Side-chain chemistry of a minibinder for a Rhodothermales antitoxin

How can a small helical protein cover a surface where oily side chains lie among charged groups and exposed backbone? It has to shield the nonpolar parts from water while offering partners to any polar groups it buries. That is the problem posed by this site on the antitoxin component (TIGR02293 family) of a Rhodothermales toxin-antitoxin system. All structures here are modeled, so read every effect on binding as a prediction, not a measurement.

The target sequence, which may be one domain of the protein: MATSAQPLPEAISLPSFLPAPGDGPRETIEAIRNGLPAEALSWLKERLDLTAEELAGVVHVSRRTMSRRKKKGRLKPDESERVLRLIRLYRRAAEVLGGPEEATGWLREKNFALGGETPLQFADTEPGARRVERLLGQIEHGIPT

The starting binder, 78 residues long: MELSLEEVNEIWRRFASLMFVFLMERERFLEETPGEDGGEREAVIEAFKEIFRIMAKIPKVLKRMLREAKERERRRRQ

This is the structural model for those sequences.
Amino acid sequence: MATSAQPLPEAISLPSFLPAPGDGPRETIEAIRNGLPAEALSWLKERLDLTAEELAGVVHVSRRTMSRRKKKGRLKPDESERVLRLIRLYRRAAEVLGGPEEATGWLREKNFALGGETPLQFADTEPGARRVERLLGQIEHGIPT
Amino acid sequence: MELSLEEVNEIWRRFASLMFVFLMERERFLEETPGEDGGEREAVIEAFKEIFRIMAKIPKVLKRMLREAKERERRRRQ
Repeated sequence: MATSAQPLPEAISLPSFLPAPGDGPRETIEAIRNGLPAEALSWLKERLDLTAEELAGVVHVSRRTMSRRKKKGRLKPDESERVLRLIRLYRRAAEVLGGPEEATGWLREKNFALGGETPLQFADTEPGARRVERLLGQIEHGIPT
Repeated sequence: MELSLEEVNEIWRRFASLMFVFLMERERFLEETPGEDGGEREAVIEAFKEIFRIMAKIPKVLKRMLREAKERERRRRQ
């Protein structure tokens, strides 16, 4: 009996406060504009096994601001967009590399071609994140003709 | 002769990083030579494609080895 390709326990489940992966862009736009709950930072930190300093660097939010956000409960729209971008990248890496642990390890490993940065650090901008995602797709499916 | 989960993960991670570097260098070449026509430019572009096509055979094997190592690790932790 094939359980098919369903990626049950190894899939990255998103908490309900994040837009679902199958949602359209309207739901994602609204989540960004309204601001994600600060729990999104904690979730991301735990899933990527980051220190507070590393997380602050990738989402461009100071450690003091992160502490205040936990008390206030919501992120600003730009912070929310950066968090969702990193979550998207993390899920994509897990799909390509075989699971969450493999994705975390790869994303955090310094890379010579990135000037000694990790893929996670390189993806702290939208163009960097798009490039990493495209390259993961090429690793998975090959170079398009 | 079976590799541990940590050993397979290490191999896969290093190979994925190598493929990533290769693709980054291909993109850099394409951006640095936009719109240039010539047999040598085209040959380099085709060489990148050919090399990657061969490299792309390896992830299928490594993904299988990773899956098998995860299964062995689960049984050992029981």

Each mutant is compared with the parent, meaning the best design up to that point. All mutations are in the binder.

What happens when helix 1 takes W12→V and E27→D together? Predicted binding is reduced. A large aromatic ring gives way to a small branched side chain, and an acid becomes shorter. Neither parent nor mutant can be placed reliably on the target, so no contact explains the loss. The starting design remains the parent.

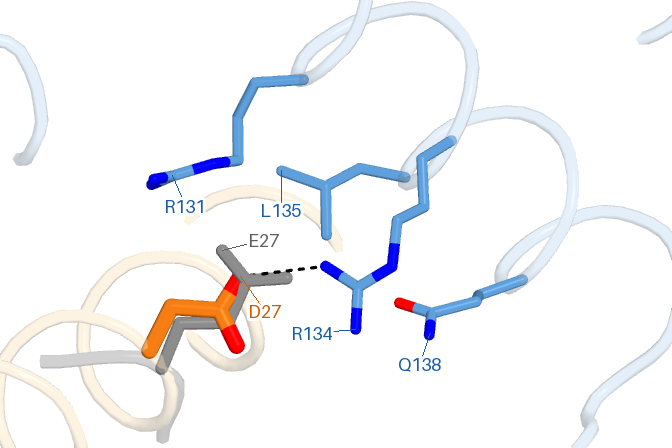
E27→D near target R131, R134, L135 and Q138, with the old side chain in gray, the new one in orange and target residues in blue. Here and below, any dashes link polar atoms that lie close in one sampled model; the discussion ignores those that don't recur across predictions.

How does E27→Q in helix 1 fare alongside K49→H in helix 2? The pair underperforms in silico and is dropped. An acid becomes a neutral amide, and a flexible cation becomes a mostly uncharged ring. Both modeled complexes are again uncertain, leaving the cause open.

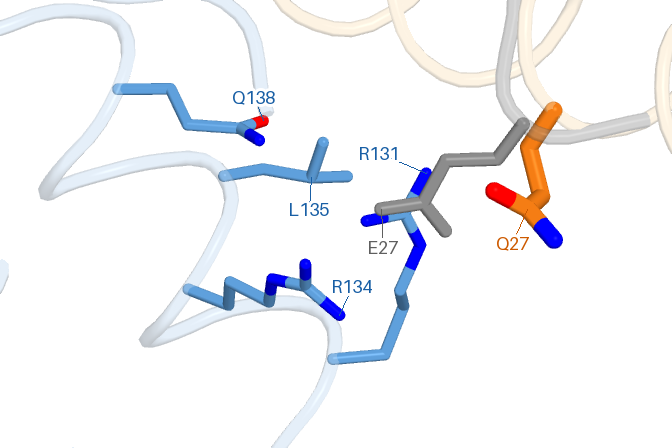
E27→Q with target R131, R134, L135 and Q138.

What does S17→P do in helix 1? It is predicted to be deleterious, and serine stays. Proline lacks the backbone NH that a helix uses for hydrogen bonding, so a distorted helix is plausible, though there is no dependable complex to check this against.

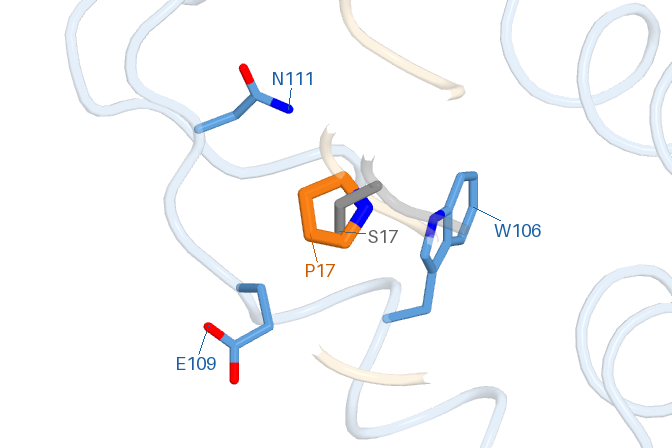
S17→P beside target W106, E109 and N111.

And V21→S, one turn along the same helix? This brings a large predicted gain. The binder now has a well-defined position, with S21 hydrogen bonding to N111 and resting against F112 in a target loop. Valine has no hydroxyl to offer, which suggests that a polar partner for this loop helps settle the interface. The mutant becomes the parent.

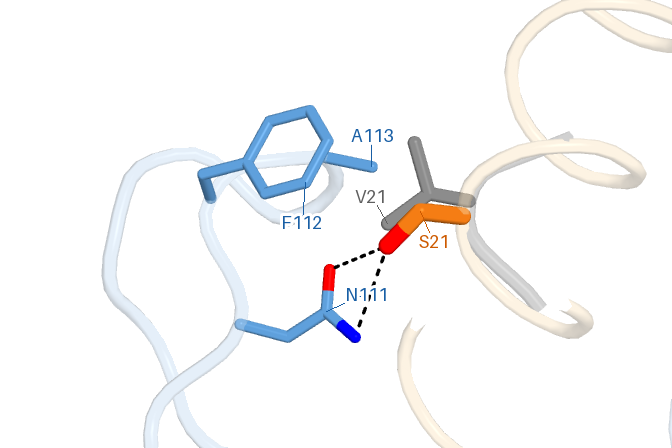
V21→S beside target N111, F112 and A113.

What follows from combining S21→D and R26→Y in helix 1? The calculation strongly disfavors the pair, so the parent stands. Before the change, S21 bonds to target N111 and R26 lies against target I143; afterward, the binder has no reliable placement. Aspartate may suit the loop poorly because it is charged and cannot donate a hydrogen bond, but the tyrosine could also be responsible.

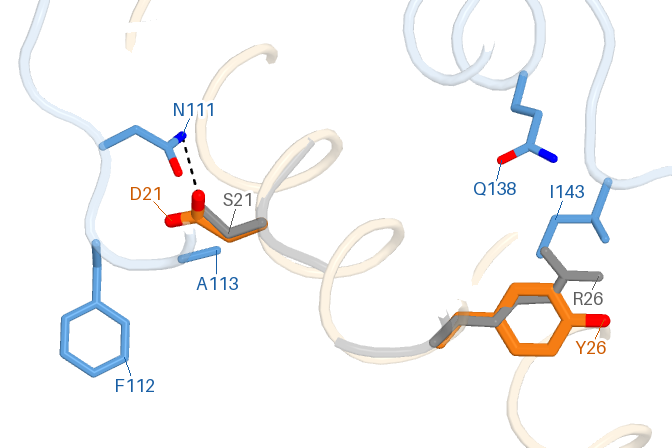
S21→D and R26→Y with target N111, F112, A113, Q138 and I143.

How do F20→I in helix 1 and K49→L in helix 2 affect the design? Predicted binding is greatly reduced, and neither is kept. The parent's F20 nestles among target W106, L114, V132 and L135, while its K49 touches target I143 and hydrogen bonds to the backbone of P144. The mutant's binding geometry is uncertain. Isoleucine may underfill the hydrophobic patch, and a leucine side chain cannot make lysine's hydrogen bond, but these effects cannot be separated.

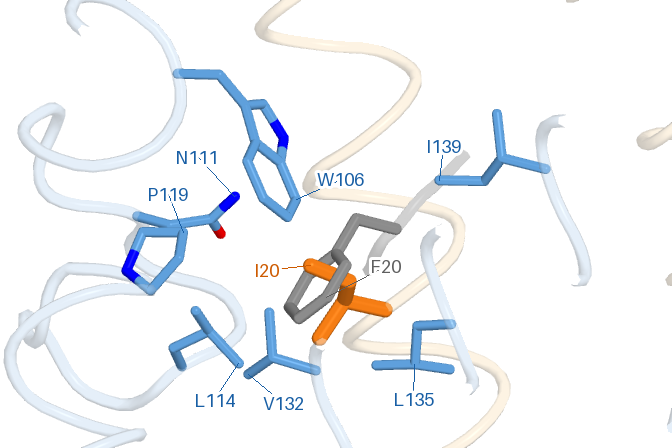
F20→I among target W106, L114, V132, L135 and I139.

What if helix 1 carries both R13→F and L23→F? The result is a large predicted loss, with no trustworthy complex, and the parent is retained. Binder R13 lies along target G105 and W106 and forms a salt bridge with E109, while binder L23 meets target L135, Q138 and I143. Phenylalanine removes the charge at one position and may crowd the other; either could matter.

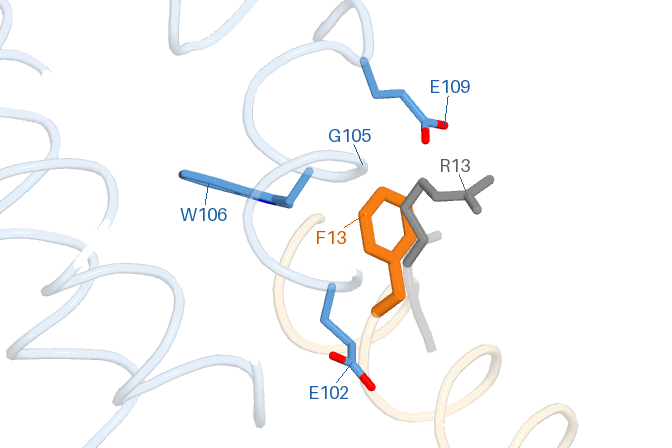
R13→F near target E102, G105, W106 and E109.

What is the effect of reversing a charge in helix 2 with E42→R? It is predicted to be roughly neutral. Neither side chain makes lasting contact with the target, which probably explains the tolerance. Elsewhere, the hydrogen bonds from binder S17 to target W106 and from binder K49 to the backbone of target P144 disappear without evident cost. The parent keeps E42.

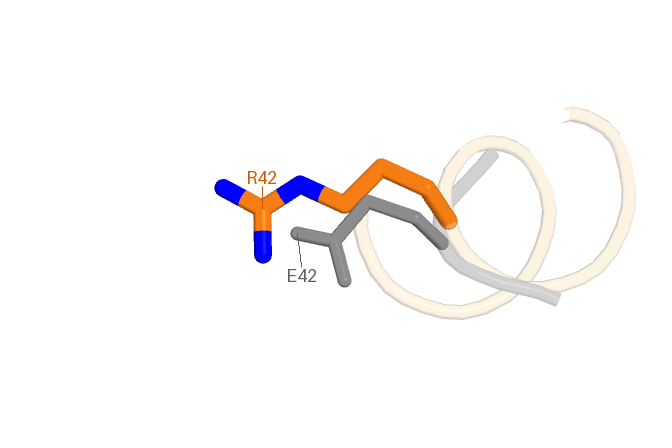
E42→R, with the old binder superimposed on the new model and no target residue near enough to draw.

How does helix 2 respond to A56→R and P59→F? This mutant outperforms the parent in silico by a wide margin, and both mutations are carried forward. Neither original residue engages the target consistently. R56 now hydrogen bonds to the backbone of target I139 and E140 and leans on H141 and G142, while F59 covers target I139. Binder K63 also gains a bond to the backbone of target E95, as binder K49 loses its bond to target P144.

Arginine is well suited to exposed carbonyls, and phenylalanine to an aliphatic surface. Removing proline may also steady the helix. Because the mutations arrive together, neither can be given the credit alone.

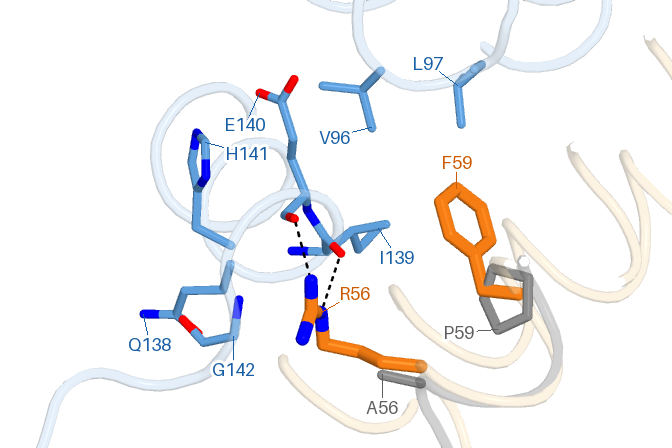
A56→R and P59→F with target V96, L97 and the stretch from Q138 to G142.

What about L23→Y in helix 1 with R56→M in helix 2? The combination is predicted to be strongly deleterious and is set aside. The model no longer settles on a clear arrangement. Methionine cannot reproduce arginine's bonds to the backbone of target I139 and E140, and tyrosine may fit poorly where leucine meets target L135, Q138 and I143.

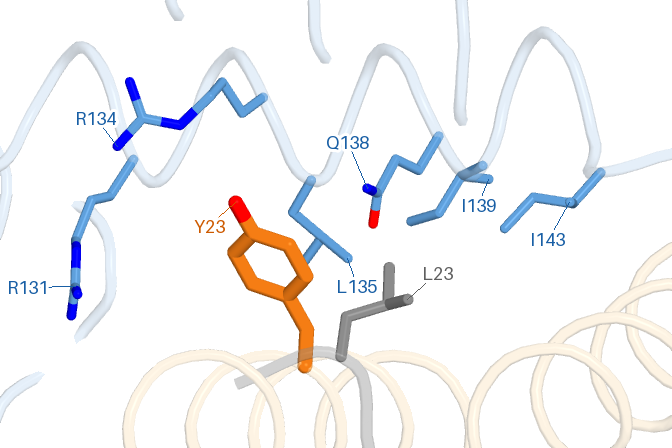
L23→Y among target R131, R134, L135, Q138, I139 and I143.

Where do L23→V in helix 1 and F52→P in helix 2 lead? They produce a large predicted loss, leaving the parent in place. Its L23 and F52 both contact target Q138 and I143, with L23 also reaching L135 and F52 reaching I139. The mutant cannot be positioned with confidence. Both replacements offer less nonpolar surface, and proline may bend helix 2, so the outcome says little about valine alone.

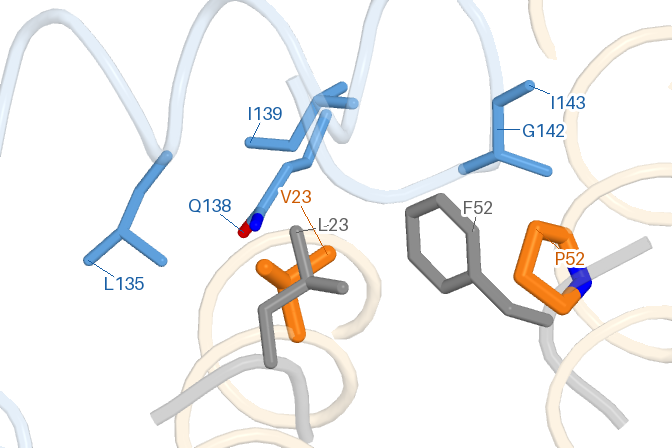
L23→V and F52→P with target L135, Q138, I139, G142 and I143.

How does K70→N in helix 2 compare with the parent? Predicted binding is reduced, so lysine stays. K70 forms a salt bridge with target E102 and a hydrogen bond to the backbone of G98, whereas asparagine only grazes E102. The shorter, neutral side chain apparently lacks the reach and charge for this job. Binder N9, F20 and K63 also lose their respective contacts with target E102, I139 and E95.

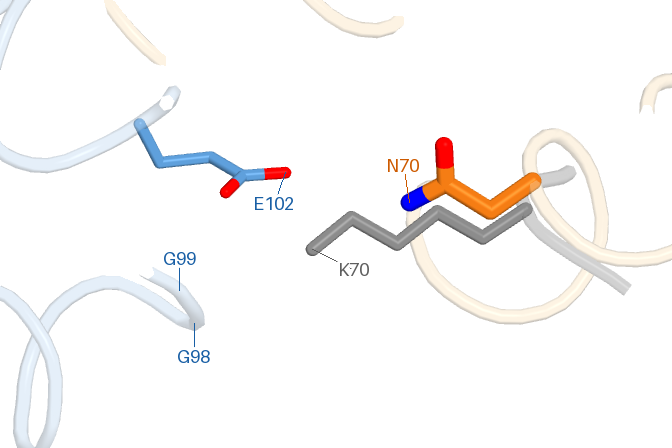
K70→N near target G98, G99 and E102.

What comes of N9→R in helix 1? Predicted binding is improved, and this mutant becomes the parent. Asparagine hydrogen bonds to target E102; arginine lies against the same glutamate and forms a salt bridge with it. Charge pairing and added surface contact are the likely reasons for the gain, which comes despite the loss of the bond from binder K63 to the backbone of target E95.

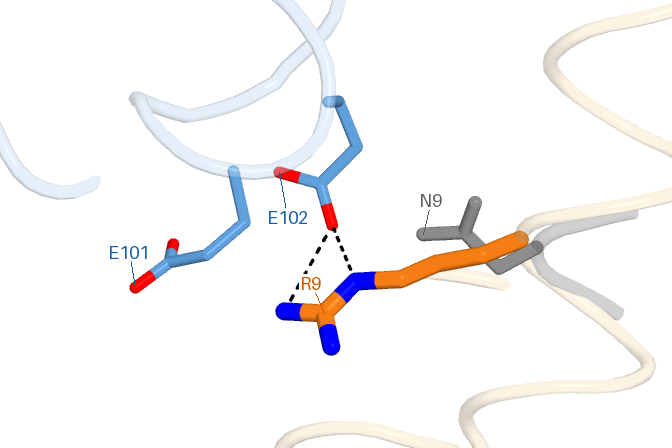
N9→R beside target E101 and E102.

How is the aromatic exchange F20→W in helix 1 received? It is disfavored by the calculation, and F20 is retained. Tryptophan still touches target W106, L114, V132 and L135 but misses I139. The hydrogen bond from binder S17 to target W106 also goes, as does the salt bridge from binder E31 to target R131. New contacts from binder F52 and K63 to target G142 and E95, respectively, do not compensate. The larger ring may shift how the helices sit.

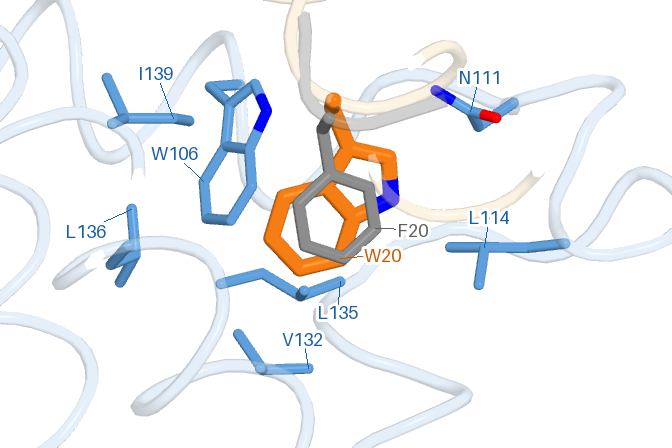
F20→W among target W106, L114, V132, L135 and I139.

What results from pairing R13→K with S21→F in helix 1? The mutant underperforms in silico and is not kept. Lysine preserves the salt bridge with target E109 but lacks arginine's contact with G105 and W106. Phenylalanine finds room against target F112 and A113 but gives up serine's bond to N111. Binder E31 and F59 lose touch with target R131 and L97, respectively, while binder K63 regains its bond to target E95. Either mutation could account for the loss.

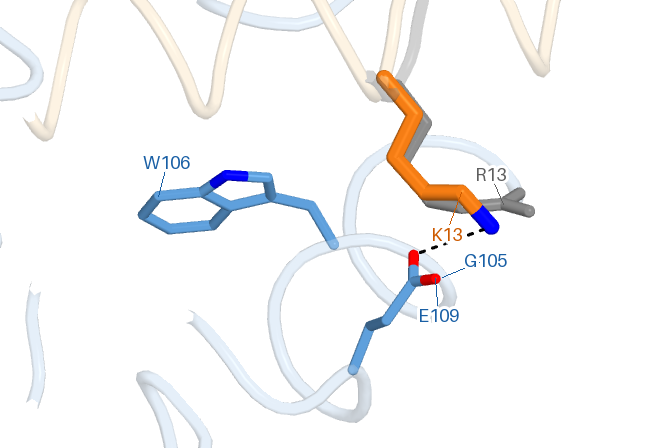
R13→K beside target G105, W106 and E109.

What does L66→R do in helix 2? It gives a predicted loss, and leucine stays. L66 simply rests on target E102, whereas arginine adds a salt bridge there, touches target G98 and hydrogen bonds to its backbone. Meanwhile, binder R9 loses its close fit against E102, and binder K63 its bond to the backbone of target V96. With binder R9 and K70 already paired to that glutamate, another cation may mostly compete with its neighbors.

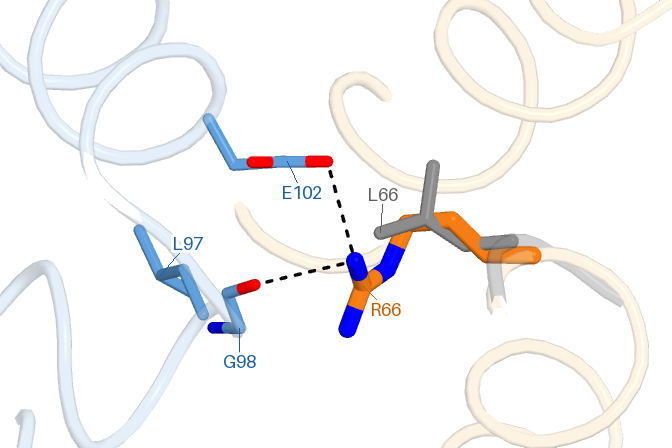
L66→R near target L97, G98 and E102.

Which design ranks best overall? It is the one carrying N9→R, V21→S, A56→R and P59→F, which far outperforms the starting design in silico and has a confidently modeled interface.

Its sequence: MELSLEEVREIWRRFASLMFSFLMERERFLEETPGEDGGEREAVIEAFKEIFRIMRKIFKVLKRMLREAKERERRRRQ

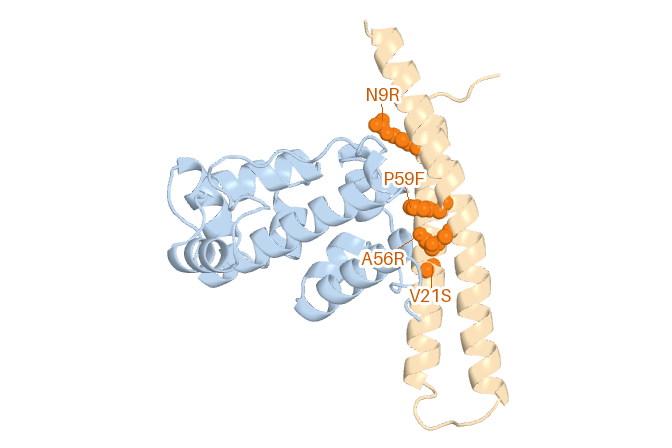
The whole complex, with the target in pale blue, the binder in pale orange and side chains that differ from the start as orange spheres.

What, then, does this target want from a binder? The predictions favor a hydrophobic center, with binder F20 against target W106, L114, V132, L135 and I139. Binder M19, L23, M24, F52 and F59 extend this cover around target L135, I139 and I143, and binder W12 and F59 meet target L97. At position 20, phenylalanine is preferred to tryptophan.

Around that center, they favor well-matched polar groups: serines at binder positions 17 and 21 for target W106 and N111, and arginine at 56 for the backbone of target I139 and E140. Long cations at binder positions 9 and 70 pair with target E102, and binder R13 with target E109. The binder's acids E27 and E31 face target R134 and R131, respectively. Several of these assignments rest only on modeled contacts or paired mutations.

The calculations argue against proline within the helices, a short neutral residue at 70, and an extra arginine at 66. Every mutant that replaces L23 also fares much worse, though always alongside another mutation. A new contact is best judged together with the neighboring contacts it may displace.